Designing a Minibinder Against Peptidylprolyl Isomerase

The site on this peptidylprolyl isomerase posed a problem of mixed chemistry. Its helices and loops placed nonpolar side chains, which favor burial, beside many carboxylates, which are costly to bury without a polar partner. A 92-residue minibinder had to accommodate both.

Target sequence: MSDKVNEQELVNVLSAKTKVDPQIIRLVLKHEQTFINKAKANAKGEVDIDSDDLVDYVTAQRDVKLDEITVETILDAEMDYLMDKGLAGYID

Starting binder: SKAELIAELKRILPEKDFKFAYKLLTSGPMSEEKFDILIRLVAWFLRKKKKELRELKAMMGGNSKEADKEMEKAKENEKELIKLIIELEASN

Predicted starting complex, target first:
Amino acid sequence: MSDKVNEQELVNVLSAKTKVDPQIIRLVLKHEQTFINKAKANAKGEVDIDSDDLVDYVTAQRDVKLDEITVETILDAEMDYLMDKGLAGYID
Amino acid sequence: SKAELIAELKRILPEKDFKFAYKLLTSGPMSEEKFDILIRLVAWFLRKKKKELRELKAMMGGNSKEADKEMEKAKENEKELIKLIIELEASN
């Protein structure tokens, strides 16, 4: 994958901005990917799931011991990072 | 089609978000990661829209047919955008 997102850099940036342990950041990002996969399946009509939003989904996971505001902050920071890298030409 | 996806992204997303999506779609070869980033962007933006509508409805004592209509429209926009992204990925 050309110019793919550097997971270690992403995790480090998010951890520094939010003061959340990097391993917990990785957990949040893992659940985000699970949400994305479910959204794809729902759009194909393969499953019928309620329209949960991403933050609510991640916050509801039993192994995530973060409140909604913290999860939202992490995911906001992720999107800011991706947009900054993409608009600056680092994502091809 | 890519043109159809671009037109719908432009119609639905704010200018900054659309520029990012457009750059992903037009700057080099598409990849599974780029398609997933597009889905993240769509889910993230429409989450913010749905949150705004929920807050508006709460401020109105839970009685707003306009907010309910906009909520359903946001949910349909999200599903349609994700469907278009998946269709483009399948044809890529």

The structures and outcomes below were computed, and none was measured by experiment. Each round introduced mutations into the template, the best binder so far, which initially was the starting sequence. Residues belong to the binder unless assigned to the target.

Round 1. The mutations I82N and I86L were evaluated together, and the variant was predicted to bind more strongly than the template. In helix 4, Ile82 had touched target Ala39 and Ala43, whereas Asn82 lay against target Ile49 and hydrogen-bonded to its backbone. Leu86 retained target Lys40 and exchanged target Lys44 for Val47. The binder shifted, and Lys48 and Lys50 formed new salt bridges, so the gain may have been widely shared. This variant became the template.

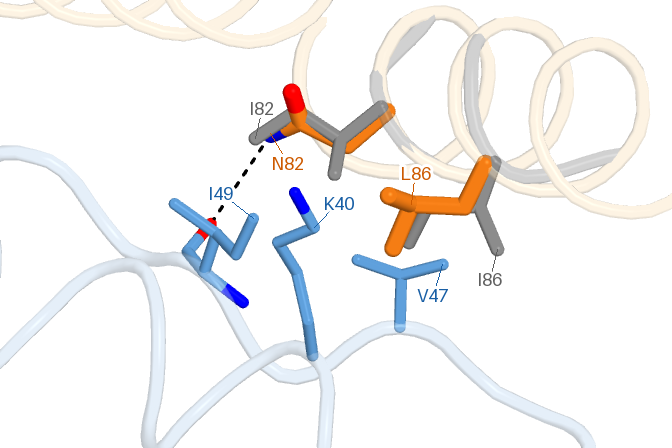
I86L and I82N near target Lys40, Val47 and Ile49, with the old binder overlaid on the new pose, old side chains gray, new ones orange and target residues blue. Throughout, dashed lines are the polar contacts of just the one model drawn; some don't hold up in repeat predictions, and the text doesn't count them.

Round 2. Predicted binding by the L46S/N82R variant trailed that of the template. Position 46, in helix 3, made little contact before or after. Arg82 met target Ala39 instead of Ile49 as the binder moved, and losing the backbone hydrogen bond may have contributed.

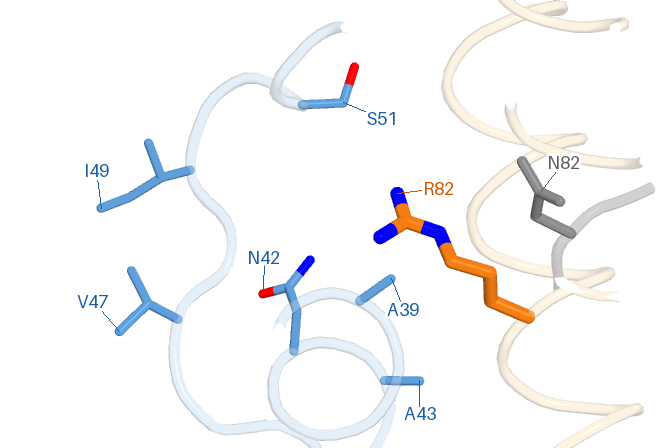
N82R near target Ala39, Val47 and Ile49.

Round 3. The S27I/R40H variant was expected to bind far less strongly. Loop residue 27 gained contact with target Ile91. In helix 3, Arg40 had formed salt bridges with target Glu32 and Glu78; the shorter, largely neutral histidine still touched both but bridged neither, a likely source of the loss.

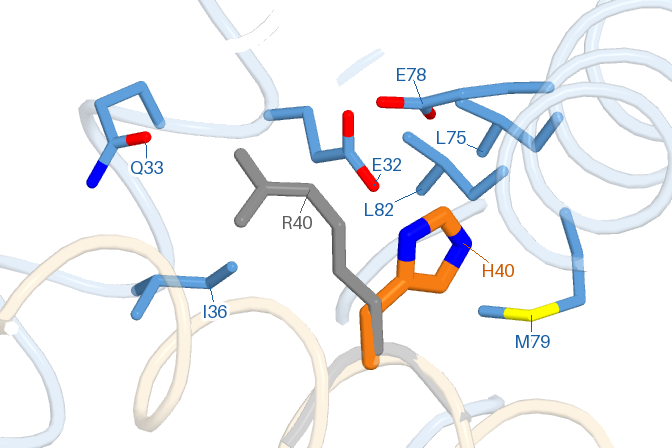
R40H near target Glu32, Gln33, Glu78 and Met79.

Round 4. The binder was altered by W44Y and L86M, which left its modelled grip about the same. Like the tryptophan, Tyr44 in helix 3 rested on target Asp76 and Met79, though its hydrogen bond moved from target Asp76 to Asp80. Met86 kept the leucine's partners. Both positions apparently tolerated similar side chains.

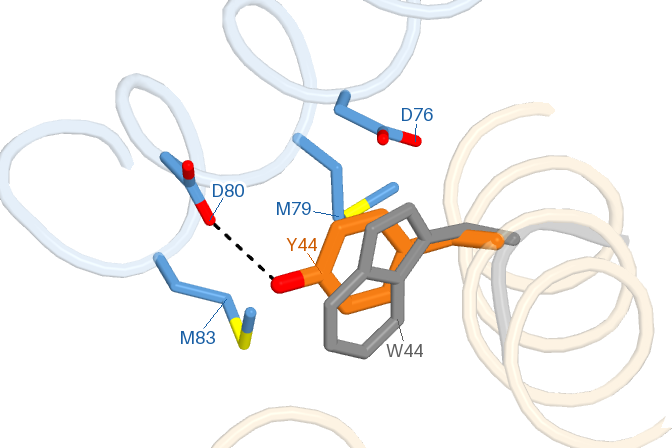
W44Y near target Asp76, Met79, Asp80 and Met83.

Round 5. The A43K/R47E change seemed to hurt predicted binding. In helix 3, Ala43 had touched target Ser51, while Lys43 brought a charge against target Phe35. Glu47 gave up the arginine's salt bridge to target Asp76 and approached the like-charged target Asp53. New backbone hydrogen bonds in the shifted complex apparently could not compensate.

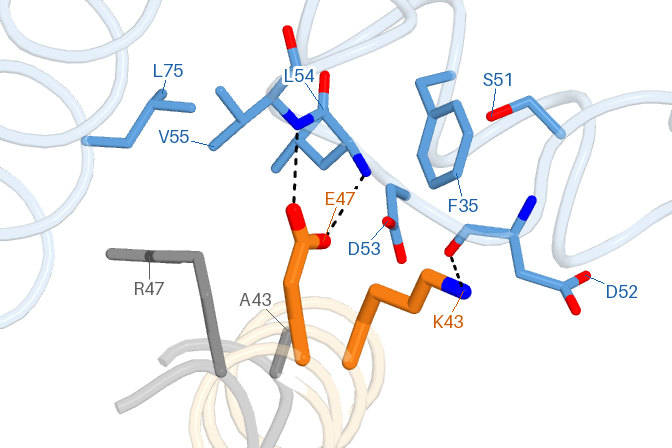
R47E and A43K near target Phe35, Asp53, Leu54 and Val55.

Round 6. With I39T and A43R, the binder was computed to bind more weakly. Thr39, in helix 3, lost the isoleucine's contact with target Ile49, and Arg43 left target Ser51 for Ala39 as the binder shifted. Either polar replacement may have suited this largely nonpolar patch poorly.

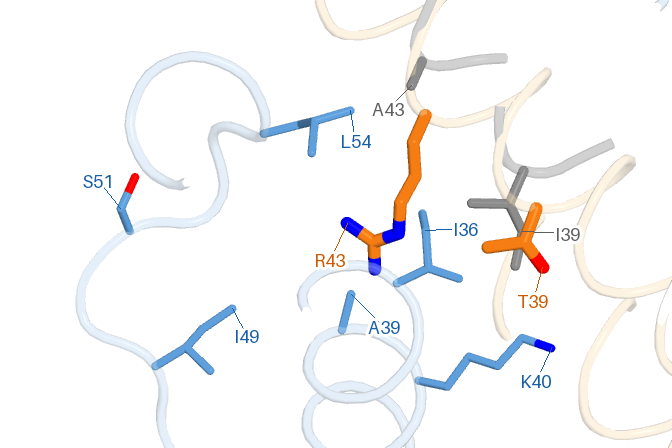
I39T and A43R near target Ile36, Ala39, Ile49 and Ser51.

Round 7. Predicted binding by the A43L/L46F variant surpassed that of the template. Where alanine had reached only target Ser51, Leu43 also nestled against target Phe35, Ile36 and Ile49. Phe46, like the leucine before it, merely grazed the target. Added nonpolar burial at position 43 was thus the likelier cause, although it was not tested alone. Both mutations entered the template.

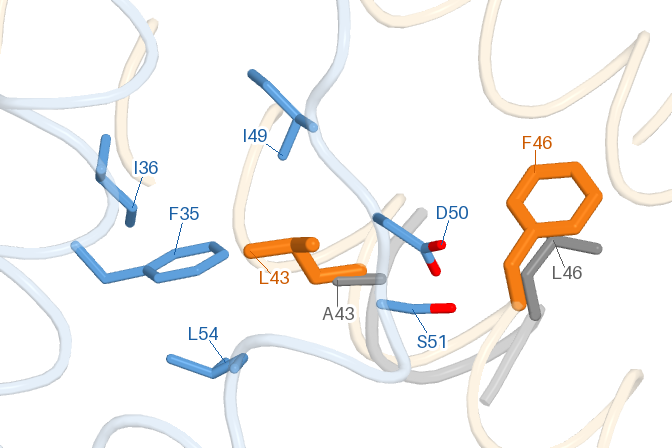
A43L and L46F near target Phe35, Ile36, Ile49 and Ser51.

Round 8. The W44F/L86I variant was expected to bind about as strongly as the template. Phe44 preserved the contacts with target Asp76 and Met79, suggesting that a plain aromatic ring sufficed. Ile86 lost target Lys40 but stayed against target Val47 and Ile49.

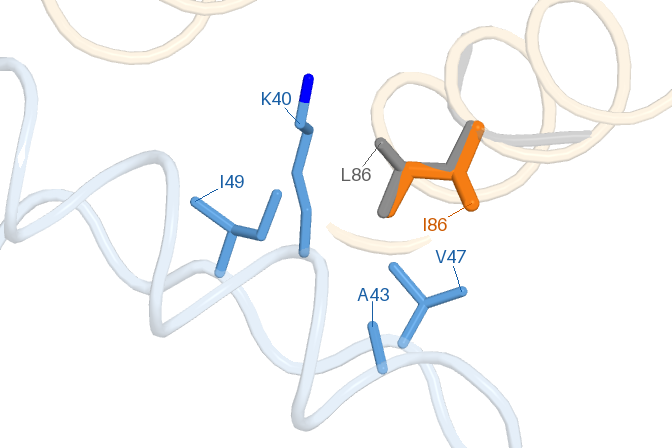
L86I near target Lys40, Val47 and Ile49.

Round 9. Introducing E33K and R47D loosened the modelled grip. Glu33, in helix 3, had touched target Lys4 and hydrogen-bonded to the backbone of target Val5; lysine found no lasting partner. Asp47 lost the bridge to target Asp76 and sat near target Glu72, plausibly turning attraction into repulsion.

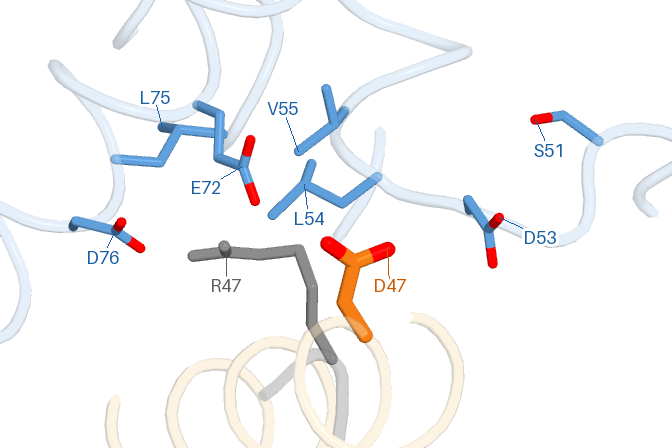
R47D near target Glu72, Leu75 and Asp76.

Round 10. The I39V/R40H change appeared to weaken predicted binding. The smaller Val39 touched target Ile36 but no longer Ile49. His40 stayed against target Glu32 and Ile36, yet lacked both of the arginine's salt bridges, again pointing to the value of its charge.

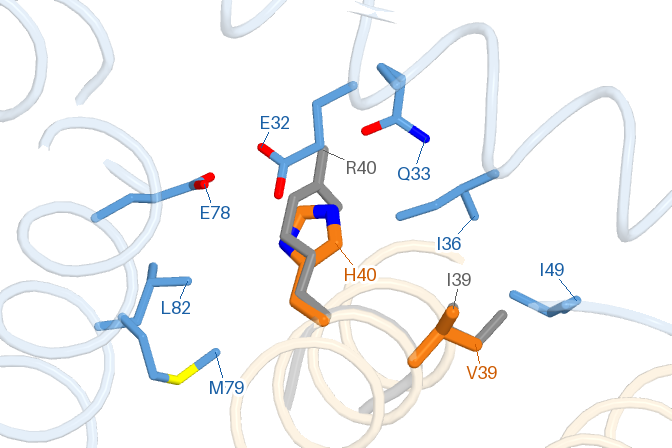
R40H and I39V near target Glu32, Ile36, Ile49 and Glu78.

Round 11. Evaluated together, K79F and N82I gave predicted binding about equal to the template's. Phe79, in helix 4, settled on target Val47, which the lysine had only brushed. Asn82 had already lost its backbone hydrogen bond in this template, and isoleucine reproduced its remaining contact with target Ile49. The template was kept.

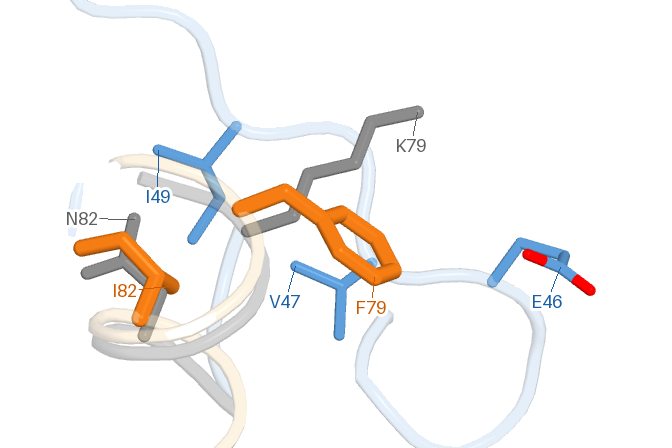
N82I and K79F near target Glu46, Val47 and Ile49.

Round 12. Computed binding by the K83R/L86V variant resembled that of the template. In helix 4, Arg83 lost the lysine's contact with target Val47, and Val86 traded target Lys40, Val47 and Ile49 for Ala43. These contacts apparently mattered little individually.

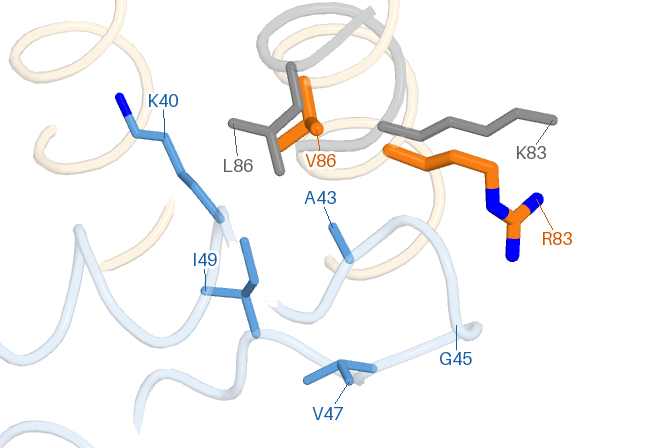
L86V and K83R near target Ala43, Val47 and Ile49.

Round 13. The F20I/E78K variant was predicted to bind far less strongly. Phe20, in helix 2, had covered target Leu82 and Met83, whereas isoleucine reached only the methionine. Glu78, in helix 4, had hydrogen-bonded to both the side chain and backbone of target Ser51, despite lying near target Asp50. Lysine removed that repulsion but also those bonds. Both mutations may have contributed.

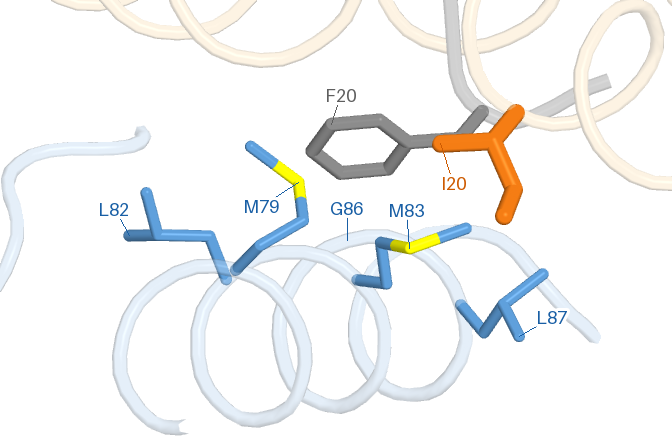
F20I near target Leu82 and Met83.

Round 14. The binder received E33D and E78K, and its modelled grip weakened. The shorter Asp33 lost target Lys4 and Val5. Lys78 again abandoned the bonds to target Ser51, and Lys50 lost its links to target Asp50 and Ser51. The milder decline than in round 13 hinted that F20I had carried a cost of its own.

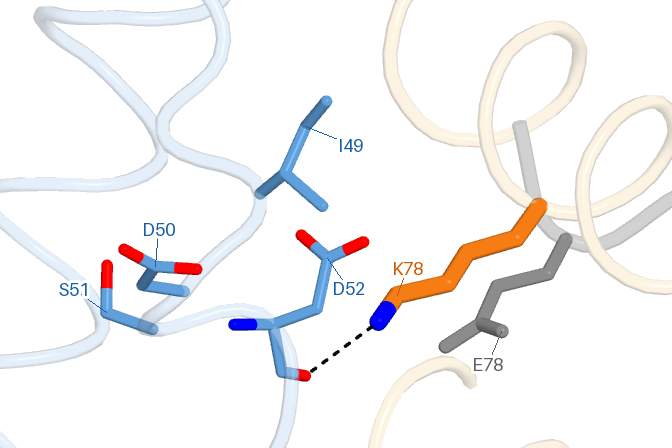
E78K near target Asp50, Ser51 and Asp52.

Round 15. The S27N/E33L change seemed to do little to predicted binding. Residue 27 moved from target Tyr90 to Ile91. Leu33 could not make the glutamate's hydrogen bond but kept target Lys4 and Val5 and added target Leu87, suggesting that an acid was unnecessary here.

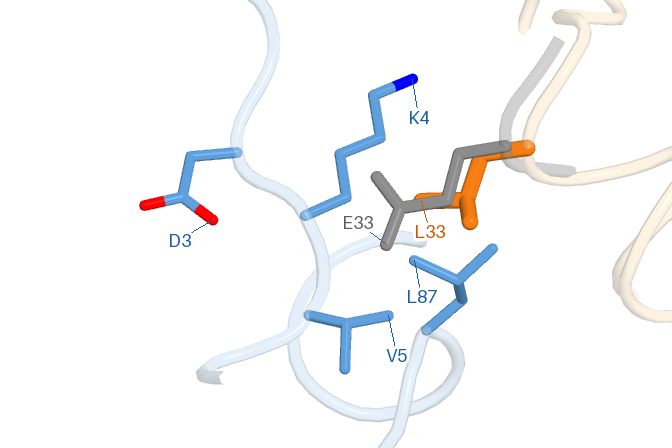
E33L near target Lys4, Val5 and Leu87.

Round 16. The K23E/R40Y variant was computed to bind more weakly. Glu23, in helix 2, gained contact with target Ile91, which the lysine had hardly reached. Tyr40 spread over target Leu54, Met79 and Leu82 and hydrogen-bonded to target Glu78, but formed no salt bridges. Broader contact apparently did not replace charge pairing.

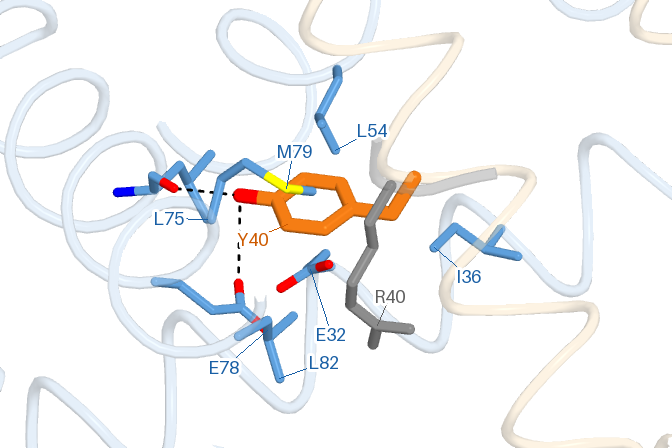
R40Y near target Glu32, Leu54, Glu78, Met79 and Leu82.

Round 17. Predicted binding by the E33G/R40K variant roughly matched that of the template. Gly33 relinquished target Lys4 and Val5. Lys40 lost the arginine's hydrogen bond to target Gln33 but preserved the bridges to target Glu32 and Glu78, implying that a long cation was the main requirement.

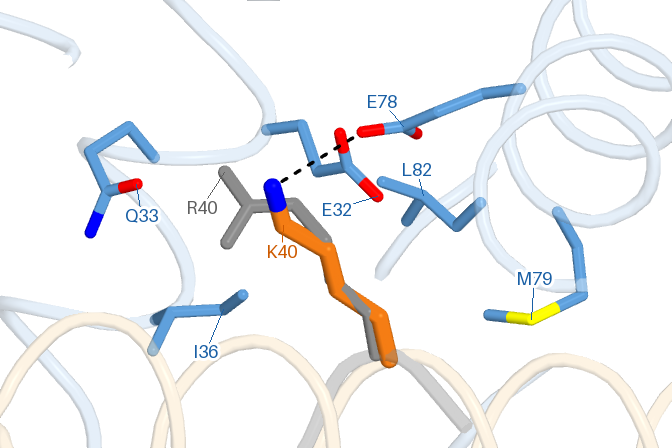
R40K near target Glu32, Gln33 and Glu78.

Round 18. The R40Q/R47P variant was expected to bind far less strongly. Neutral Gln40 hydrogen-bonded to target Glu78 but lost both salt bridges, and Pro47 lost the bridge to target Asp76. Proline, lacking a backbone amide hydrogen, may also have strained helix 3.

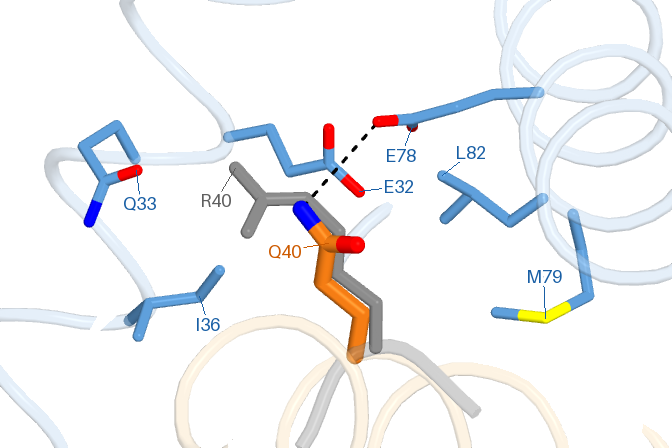
R40Q near target Glu32, Ile36 and Glu78.

Round 19. Altering the binder by R47M and E78A loosened its modelled grip. Met47 lay against target Val55, Glu72 and Leu75 instead of pairing with target Asp76. Ala78 could not hydrogen-bond to target Ser51, and Lys50 again lost its partners. Either loss of polar contacts could have been responsible.

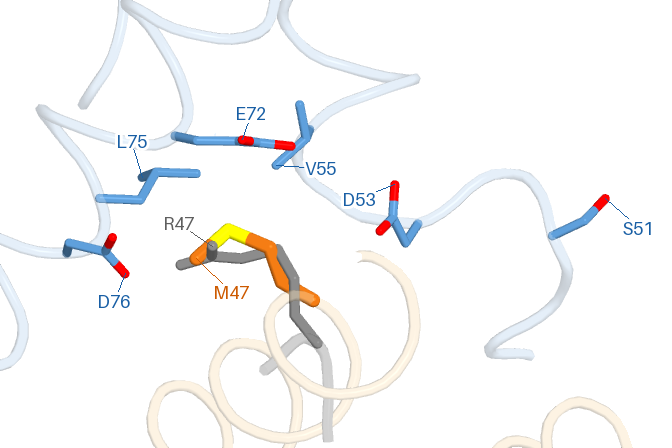
R47M near target Val55, Glu72, Leu75 and Asp76.

The best design was the template from round 7, carrying A43L, L46F, I82N and I86L. It was predicted to bind far better than the starting binder, with a confidently modelled interface.

Final binder: SKAELIAELKRILPEKDFKFAYKLLTSGPMSEEKFDILIRLVLWFFRKKKKELRELKAMMGGNSKEADKEMEKAKENEKELNKLILELEASN

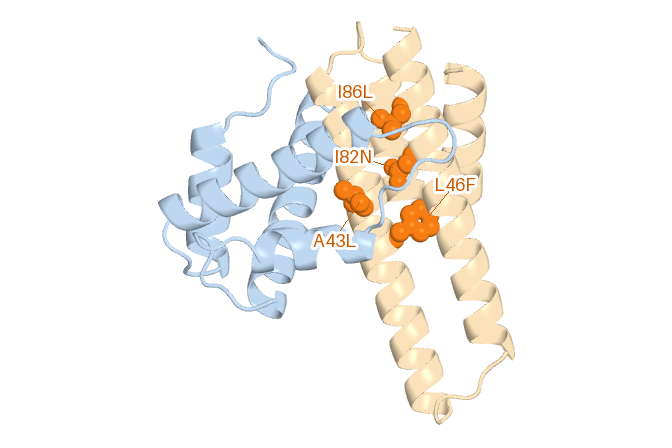
The final complex, with the target pale blue, the binder pale orange and side chains differing from the start as orange spheres.

The predictions favored nonpolar packing flanked by positive charge, although paired mutations left each position's role an inference. Helix 3 carried most of the interface. It was best served by Ile39 and Leu43 against the patch formed by target Phe35, Ile36 and Ile49, an aromatic residue at 44 over target Met79, arginine or lysine at 40 between target Glu32 and Glu78, and Arg47 facing target Asp76. On either side, the models favored keeping Phe20 on target Leu82 and Met83, and Glu78 bonded to target Ser51. Position 86 accepted several nonpolar side chains, position 82 asparagine or isoleucine, and position 33 leucine or glycine. The changes to avoid, on these predictions, were loss of positive charge at 40 or 47, charge at 43, smaller side chains at 20 or 39, arginine at 82, and lysine or alanine at 78.